Client: This site features a helix phenylalanine that both antibody chains touch. What does a binder need around it?

The target is ribonuclease P protein component 1 from Saccharolobus solfataricus: MILDYINSRIKILWYTDPFLISREGVIVLETEKTFLIKLEEKNKFIRIFKAHGIFEITFKGKSFIIAGYKLVRKPWKRI

The starting antibody Fv is: VH: QVQLVQSGAEVKKPGASVKVSCKASGYDFEYYSMHWVRQAPGQGLEWMGYIDFFDREIKYNEKFKGKATMTSDTSASTAYMELSSLRSDDTAVYYCARNRETFPDLQYWGQGTTVTVSS VL: DIVMTQSPSTLSASVGDRVTITCKASQSVDTDLAWYQQKPGKAPKLLISDADYLMSGVPSRFSGSGSGTEFTLTISSLQPDDFATYFCQQVYSTPFTFGQGTKLEIK

Folding the sequences together gives this model.
Amino acid sequence: MILDYINSRIKILWYTDPFLISREGVIVLETEKTFLIKLEEKNKFIRIFKAHGIFEITFKGKSFIIAGYKLVRKPWKRI
Amino acid sequence: QVQLVQSGAEVKKPGASVKVSCKASGYDFEYYSMHWVRQAPGQGLEWMGYIDFFDREIKYNEKFKGKATMTSDTSASTAYMELSSLRSDDTAVYYCARNRETFPDLQYWGQGTTVTVSS
Amino acid sequence: DIVMTQSPSTLSASVGDRVTITCKASQSVDTDLAWYQQKPGKAPKLLISDADYLMSGVPSRFSGSGSGTEFTLTISSLQPDDFATYFCQQVYSTPFTFGQGTKLEIK
Repeated sequence: MILDYINSRIKILWYTDPFLISREGVIVLETEKTFLIKLEEKNKFIRIFKAHGIFEITFKGKSFIIAGYKLVRKPWKRI
Repeated sequence: QVQLVQSGAEVKKPGASVKVSCKASGYDFEYYSMHWVRQAPGQGLEWMGYIDFFDREIKYNEKFKGKATMTSDTSASTAYMELSSLRSDDTAVYYCARNRETFPDLQYWGQGTTVTVSS
Repeated sequence: DIVMTQSPSTLSASVGDRVTITCKASQSVDTDLAWYQQKPGKAPKLLISDADYLMSGVPSRFSGSGSGTEFTLTISSLQPDDFATYFCQQVYSTPFTFGQGTKLEIK
């Protein structure tokens, strides 16, 4: 099982939609290609695409910067 | 750069059908939704529905269910809208528009396709 | 359906004027409100997202405010390029309805 980032803090360093650049929040759900985040400054839940941004993630007390396409995982095979 | 290029103007008789195309370029087609908006002569804007290509969800404004059918050809990065059983009050400009990624706001618009229905 | 009502329907103003257009929703749409500008024969152009976020390339004389049911678009000093029709749109729930439009005319 690949570890998920649910409840990690995230800062959006770059994104295809400039609205999100420099915003921060908490990852509340994760899929293969997406995060659902609760924005800190706005009372909103926003779906973002991993492949479309560069993020600073704080996971288990440690922070790292990663291009989000590297976080994309293949779905579980059902068969 | 993002571009949405729609098919040309159409003149139709009542009872006919028309299929409007919207060819997208300059972005990853499968990450966004395509919306359709109509504007009757001298009137405001009416939201008709969307296809979300990421999760393949289709939503219609109830007013246009049965009138409009939205489809796509993902390999050609093209969205389509077919209007059936045309009436004179279907005369309008029809726009395709792509959402702004994080919100359903309509950031990029096609040039519009004029459909004229006259006897 | 959420009804969006704009006021005024037509507004006459002079270059340099401060102009305010109001959009009222029949129920709360939080901040899920966009503003568009449309010139004759052209597609609409998205000006403001999320009630107050100015889109890239839109002049800073445009601003938006509001939440819930009442929203405003303000042009702080009207320019010749700003004479157009303006639409609000709620994007809170489908169908994503537009206001009826406000035509801004030169006085």

Consultant: All structures and binding effects here are computed, not measured. Numbering is sequential along each chain; antibody residues are marked heavy or light, and unmarked residues are the target's.

That phenylalanine, Phe19, forms a nonpolar patch with Leu20 and Ile46, covered by the third heavy-chain binding loop, CDR-H3. Nearby, Tyr15, Asp17 and His52 offer hydrogen bonds, while Lys42, Lys44 and Arg47 meet acidic antibody residues.

Client: What happens in the trial of heavy E101T and F103I?

Consultant: In CDR-H3, heavy Glu101 hydrogen-bonds to Tyr15, Thr16 and His52, while heavy Phe103 rests against Phe19, Lys44 and Ile46. The pair ranks worse. Threonine keeps only a Phe49 contact and isoleucine grazes the surface, so both may be too short.

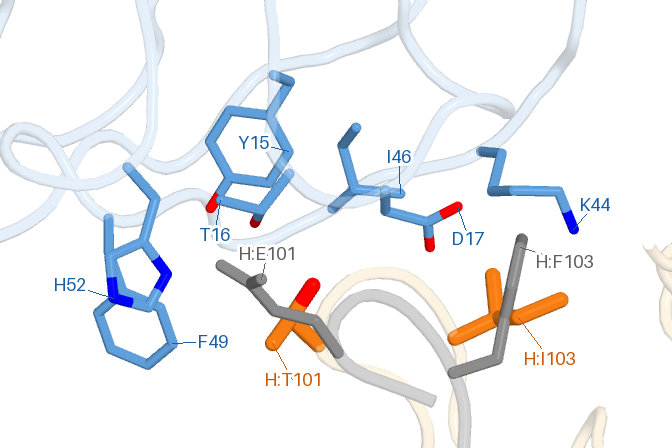
Heavy E101T and F103I near Tyr15, Ile46 and His52, with old side chains gray, new ones orange and target residues blue. Each close-up shows one of several predicted models, with close polar atoms joined by dashes; the description keeps to bonds found in a majority of the models.

Client: And heavy T102H with light Y92K?

Consultant: Heavy Thr102 hydrogen-bonds to Asp17 and touches Leu20 and Ile46; light Tyr92, in CDR-L3, has no lasting partner. The modelled interaction gets weaker. Histidine leaves Asp17 for Tyr15 and the strand around Arg47, perhaps because its ring cannot fit the original spot.

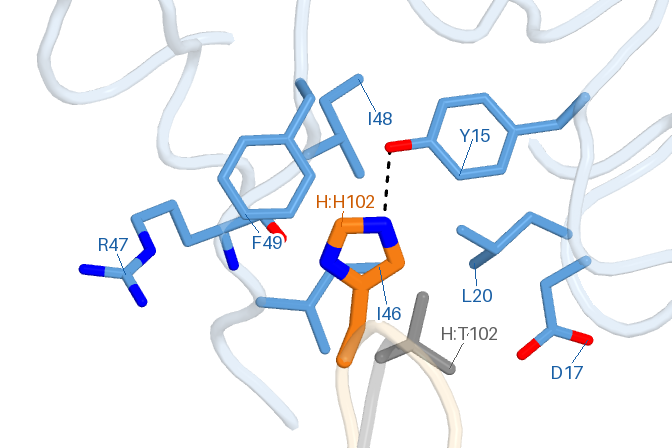
Heavy T102H near Tyr15, Asp17 and Arg47.

Client: What about heavy T102V alone?

Consultant: This replaces the threonine hydroxyl beside Asp17 with a methyl. It is predicted to strengthen binding, and the design becomes the template for further mutations. Valine keeps the backbone hydrogen bond to Asp17 and adds Phe19, suggesting that this patch prefers a nonpolar group of similar shape.

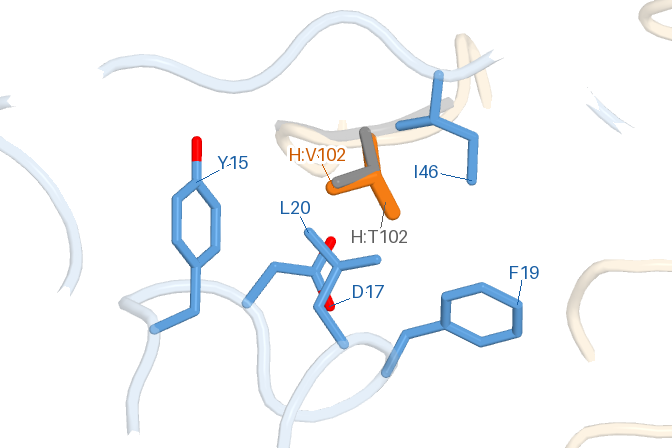
Heavy T102V near Asp17, Phe19 and Leu20.

Client: Heavy Y32T with F103I?

Consultant: Heavy Tyr32, in CDR-H1, brushes His52, and heavy Phe103 covers Phe19, Lys44 and Ile46. This ranks far worse. No reliable binding arrangement emerges, so contacts cannot explain the loss.

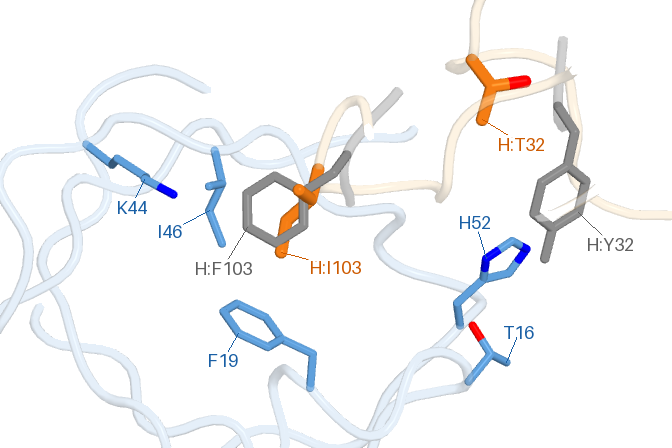
Heavy Y32T and F103I near Phe19, Ile46 and His52.

Client: How do heavy F54Y and light Y53K fare?

Consultant: Heavy Phe54, in CDR-H2, lies against Lys33, Thr34, Arg47 and Phe49; light Tyr53, in CDR-L2, meets Phe19. Predicted binding weakens sharply. The new tyrosine adds hydrogen bonds and lysine still reaches Phe19, but CDR-H3 loses bonds to Tyr15 and Asp17. That disturbance, or losing a ring beside Phe19, may outweigh the gains.

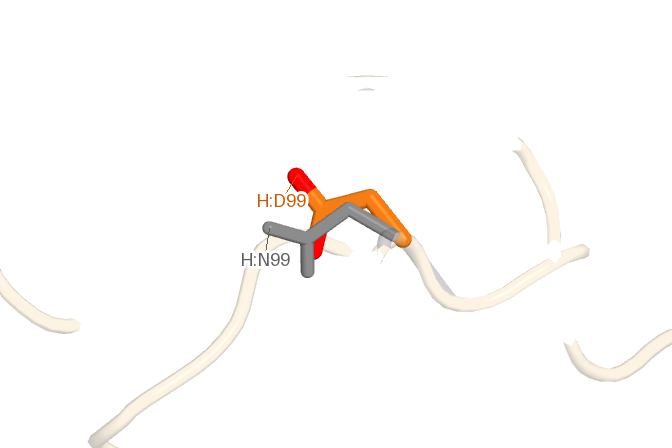
Heavy N99D, with no target residue close enough to draw.

Client: That trial belongs after the one combining heavy N99D and light Y92K, on the same template. How does that pair do?

Consultant: Neither heavy Asn99 nor light Tyr92 holds the target steadily. The ranking is about level, so the template stays. Their replacements find no partners either. Heavy Val102 loses its backbone bond to Asp17 here, just as it does with heavy F54Y and light Y53K, so that loss alone probably cannot explain the latter pair's steep fall.

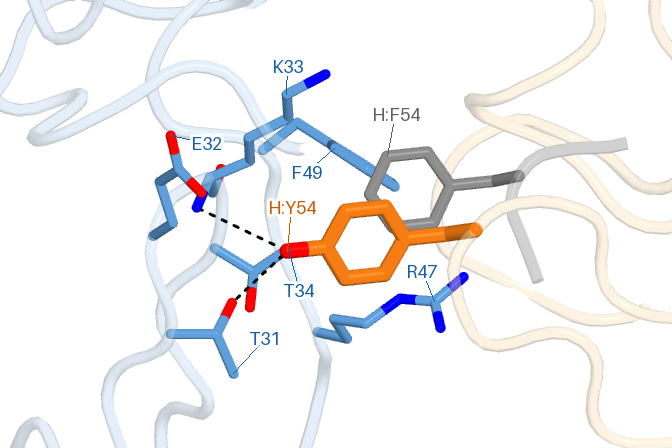
Heavy F54Y near Lys33, Thr34, Arg47 and Phe49.

Client: What about heavy E101V with V102K?

Consultant: Heavy Glu101 bonds to Tyr15, Thr16 and His52, and heavy Val102 sits on the nonpolar patch. The modelled interaction gets much weaker. The glutamate's bonds vanish, lysine touches only Ile46, and heavy Phe103 loses Lys44 and Ile46. Lost polar pairing and a charge on a greasy surface are both plausible causes.

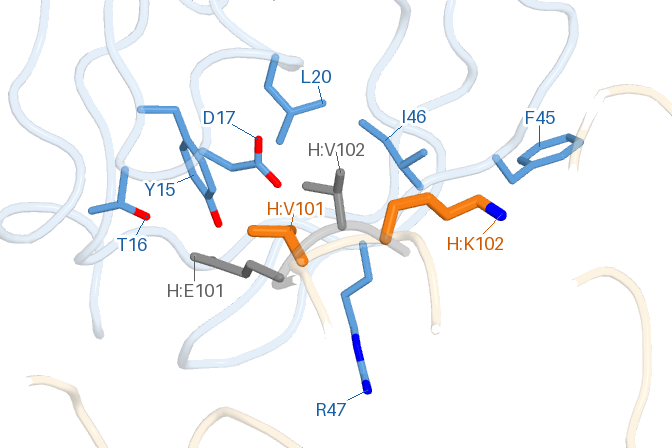
Heavy E101V and V102K near Tyr15, Leu20 and Ile46.

Client: Heavy E57I with F103L?

Consultant: Heavy Glu57 has no stable contact; heavy Phe103 meets Phe19, Lys44 and Ile46. The pair ranks slightly better and joins the template. Leucine retains Phe19 and Lys44, and heavy Val102 gains Tyr15. The loop may settle more comfortably, though heavy Ile57 could contribute without touching the target.

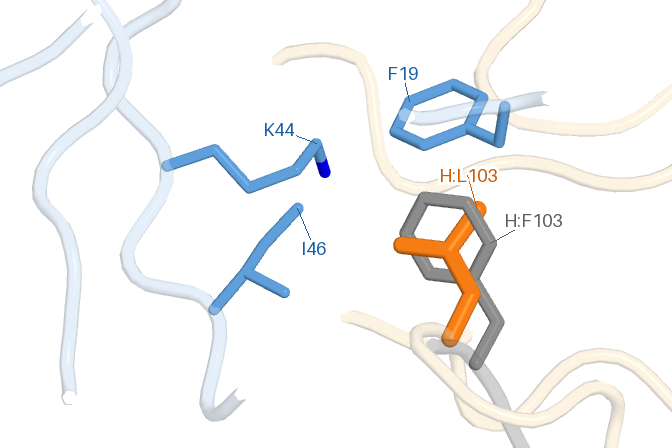
Heavy F103L near Phe19, Lys44 and Ile46.

Client: And heavy N99D with E101Q?

Consultant: Heavy Asn99 lacks a target partner, while heavy Glu101 bonds to Tyr15, Thr16, His52 and, through its backbone, Asp17. Predicted binding strengthens slightly, and both mutations are kept. Glutamine preserves the Tyr15 and His52 bonds, suggesting they need no charge. The aspartate makes no steady contact, and its share is unclear.

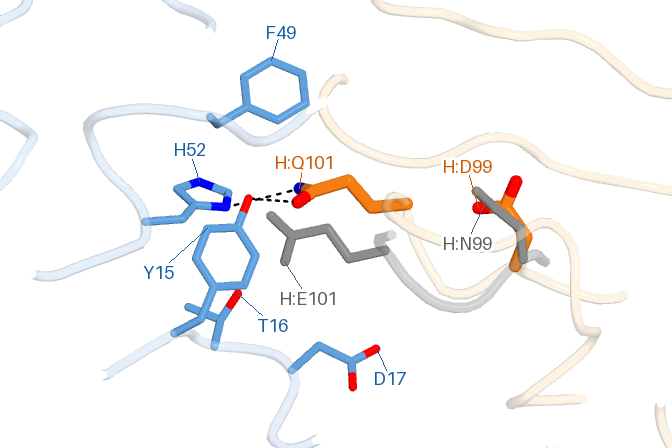
Heavy E101Q and N99D near Tyr15, Phe49 and His52.

Client: What if heavy Q101E and V102T restore the starting residues there?

Consultant: Heavy Gln101 bonds to Tyr15 and His52; heavy Val102 touches Tyr15, Asp17 and Leu20. The reversal ranks worse. Hydrogen bonds to Thr16 and Asp17 return, but may not repay the cost of stripping water from more polar groups.

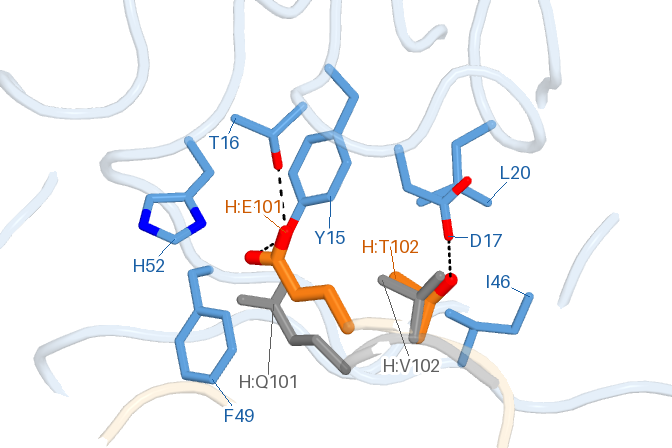
Heavy Q101E and V102T near Tyr15, Thr16 and Asp17.

Client: Heavy F29M with F53Y?

Consultant: Neither phenylalanine, in CDR-H1 and CDR-H2 respectively, engages the target consistently. Predicted binding is essentially unchanged, and neither mutation is kept. The replacements also stay out of contact.

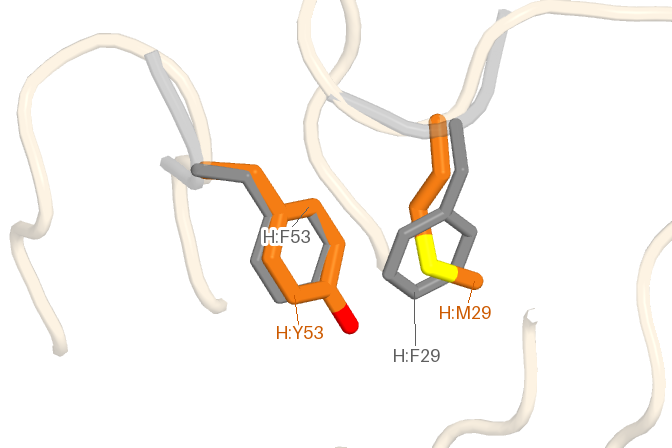
Heavy F29M and F53Y, with no target residue near enough to show.

Client: Heavy L103E with light Y53W?

Consultant: Both old residues touch Phe19; heavy Leu103 also meets Lys44, and light Tyr53 bonds to the Phe19 backbone. The design ranks far worse. Glutamate forms a salt bridge with Lys44 but abandons Phe19, while tryptophan loses the backbone bond. A new charge pair seems poor compensation for a looser hold on Phe19.

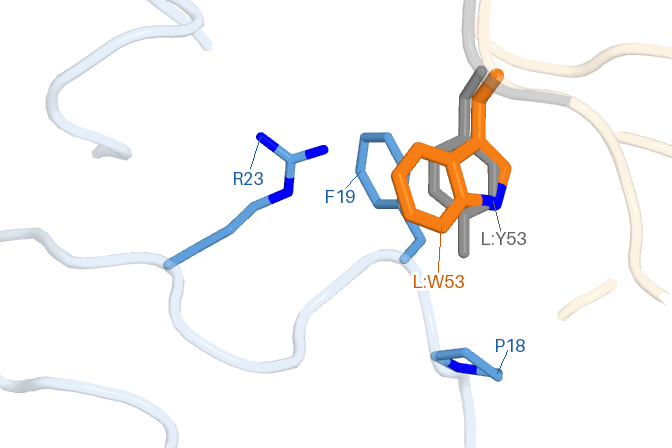
Light Y53W near Pro18, Phe19 and Arg23.

Client: How about heavy F29M alone?

Consultant: Heavy Phe29 has no regular target partner. The ranking hardly moves, leaving the template as it is. Methionine finds no partner either.

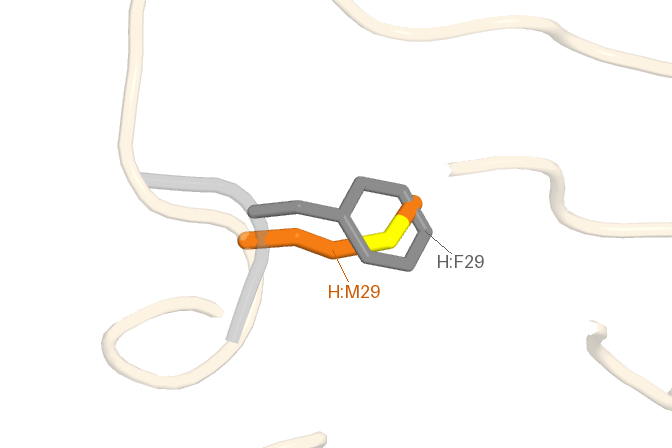
Heavy F29M, with no target residue within drawing range.

Client: And heavy F29M with light Y92K?

Consultant: Both old residues lie outside the steady interface. The modelled interaction gets slightly stronger, and both mutations enter the template. Contacts are unchanged and do not explain the gain.

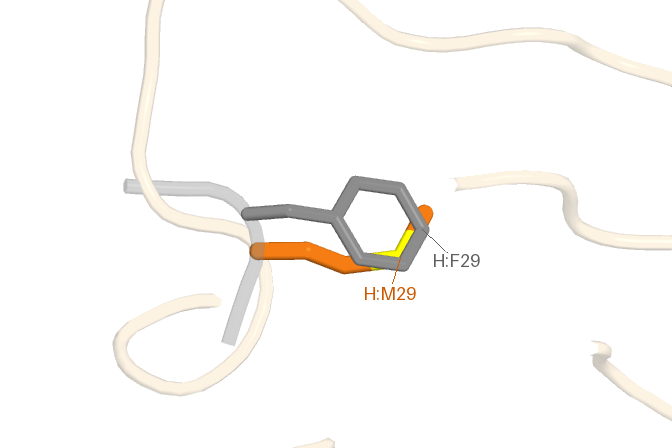
Heavy F29M, with the target too distant to draw.

Client: Heavy V102R with light T31D?

Consultant: Heavy Val102 nestles against Tyr15, Asp17 and Leu20; light Thr31, in CDR-L1, skims Lys44. This is predicted to weaken binding greatly. Aspartate pairs with Lys42 and Lys44, but arginine brings positive charge near Lys44, and heavy Leu103 loses Phe19. Repulsion and crowding are likely contributors.

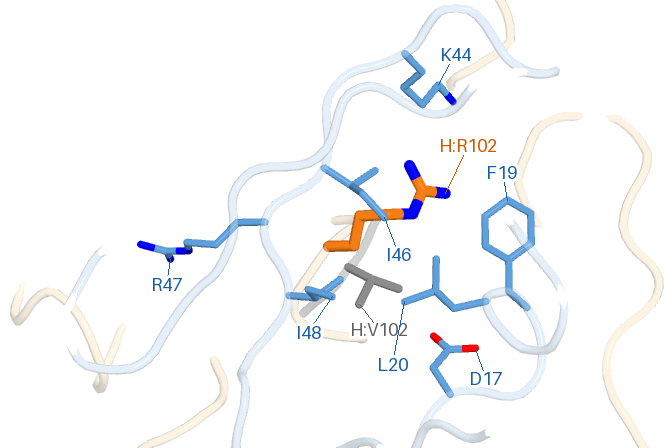
Heavy V102R near Phe19, Lys44 and Ile46.

Client: What do heavy D52P and V102I do?

Consultant: Heavy Asp52 forms a salt bridge with Arg47, and heavy Val102 contacts Tyr15, Asp17 and Leu20. The result ranks alongside the template, which stays. Proline loses the bridge while isoleucine adds Phe19, so the effects may cancel.

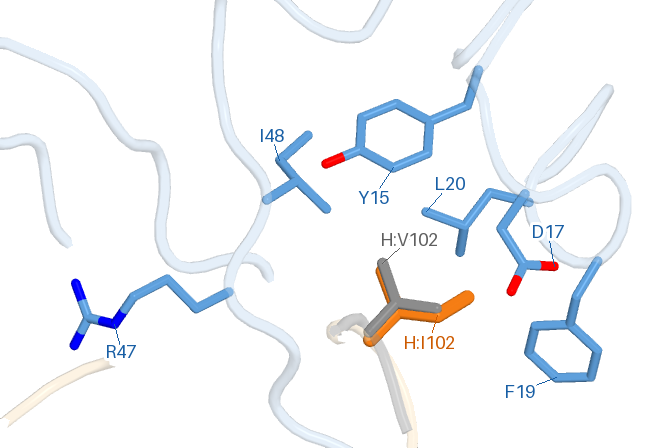
Heavy V102I near Tyr15, Phe19 and Leu20.

Client: Heavy D52E with Q101L?

Consultant: Heavy Asp52 pairs with Arg47; heavy Gln101 bonds to Tyr15 and His52. Modelled binding becomes much weaker. Glutamate keeps the bridge, but leucine retains only Phe49, making the missing hydrogen bonds the likelier cause.

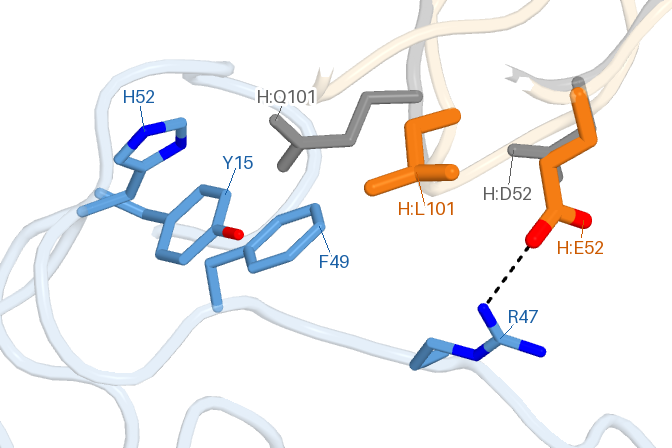
Heavy D52E and Q101L near Tyr15, Arg47 and His52.

Client: Heavy Y31T with light Y53F?

Consultant: Heavy Tyr31 touches Phe49 and His52, and light Tyr53 touches Phe19 and bonds to its backbone. The ranking is about the same, so neither is adopted. Threonine keeps Phe49, and phenylalanine covers Pro18 and Phe19. New hydrogen bonds elsewhere may offset those lost to Phe19 and His52.

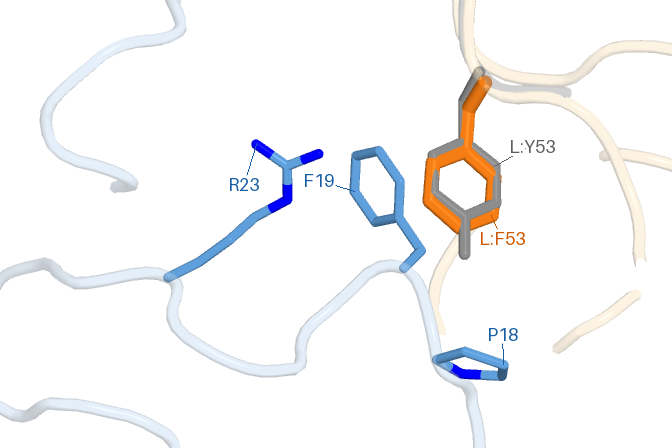
Light Y53F near Pro18, Phe19 and Arg23.

Client: Which design comes out best?

Consultant: The one carrying heavy F29M, E57I, N99D, E101Q, T102V and F103L, plus light Y92K. It ranks far better than the start, with a confidently predicted interface.

Its sequence is: VH: QVQLVQSGAEVKKPGASVKVSCKASGYDMEYYSMHWVRQAPGQGLEWMGYIDFFDRIIKYNEKFKGKATMTSDTSASTAYMELSSLRSDDTAVYYCARDRQVLPDLQYWGQGTTVTVSS VL: DIVMTQSPSTLSASVGDRVTITCKASQSVDTDLAWYQQKPGKAPKLLISDADYLMSGVPSRFSGSGSGTEFTLTISSLQPDDFATYFCQQVKSTPFTFGQGTKLEIK

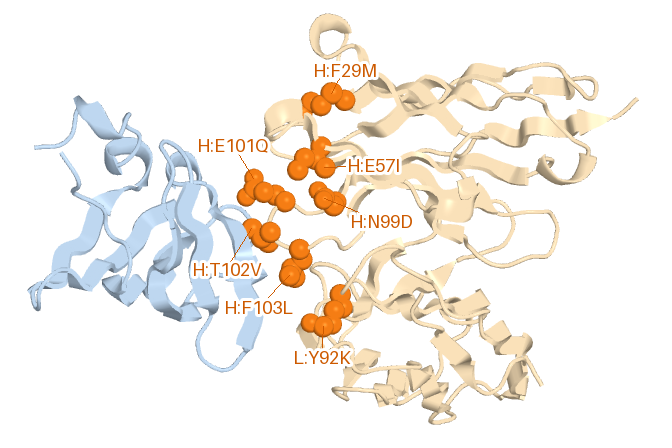
The final complex, with the target pale blue, the binder pale orange and side chains that differ from the start as orange spheres.

Client: So what does this target want?

Consultant: The predictions favor a hydrogen-bonding side chain such as heavy Gln101 for Tyr15 and His52, compact nonpolar heavy Val102 against Leu20, and heavy Leu103 plus an aromatic ring at light 53 around Phe19. Heavy Tyr31 and heavy Phe54 cover Phe49. Salt bridges surround these contacts: heavy Arg100 to Asp17, heavy Asp52 and heavy Asp55 to Arg47, light Asp32 to Lys44, and light Asp50 to Lys42 and Lys44.

They disfavor threonine, valine or leucine at heavy 101, histidine, lysine or arginine at heavy 102, and isoleucine or glutamate at heavy 103, although all those warnings come from paired mutations. They also argue against adding hydrogen bonds or salt bridges at the expense of the CDR-H3 fit.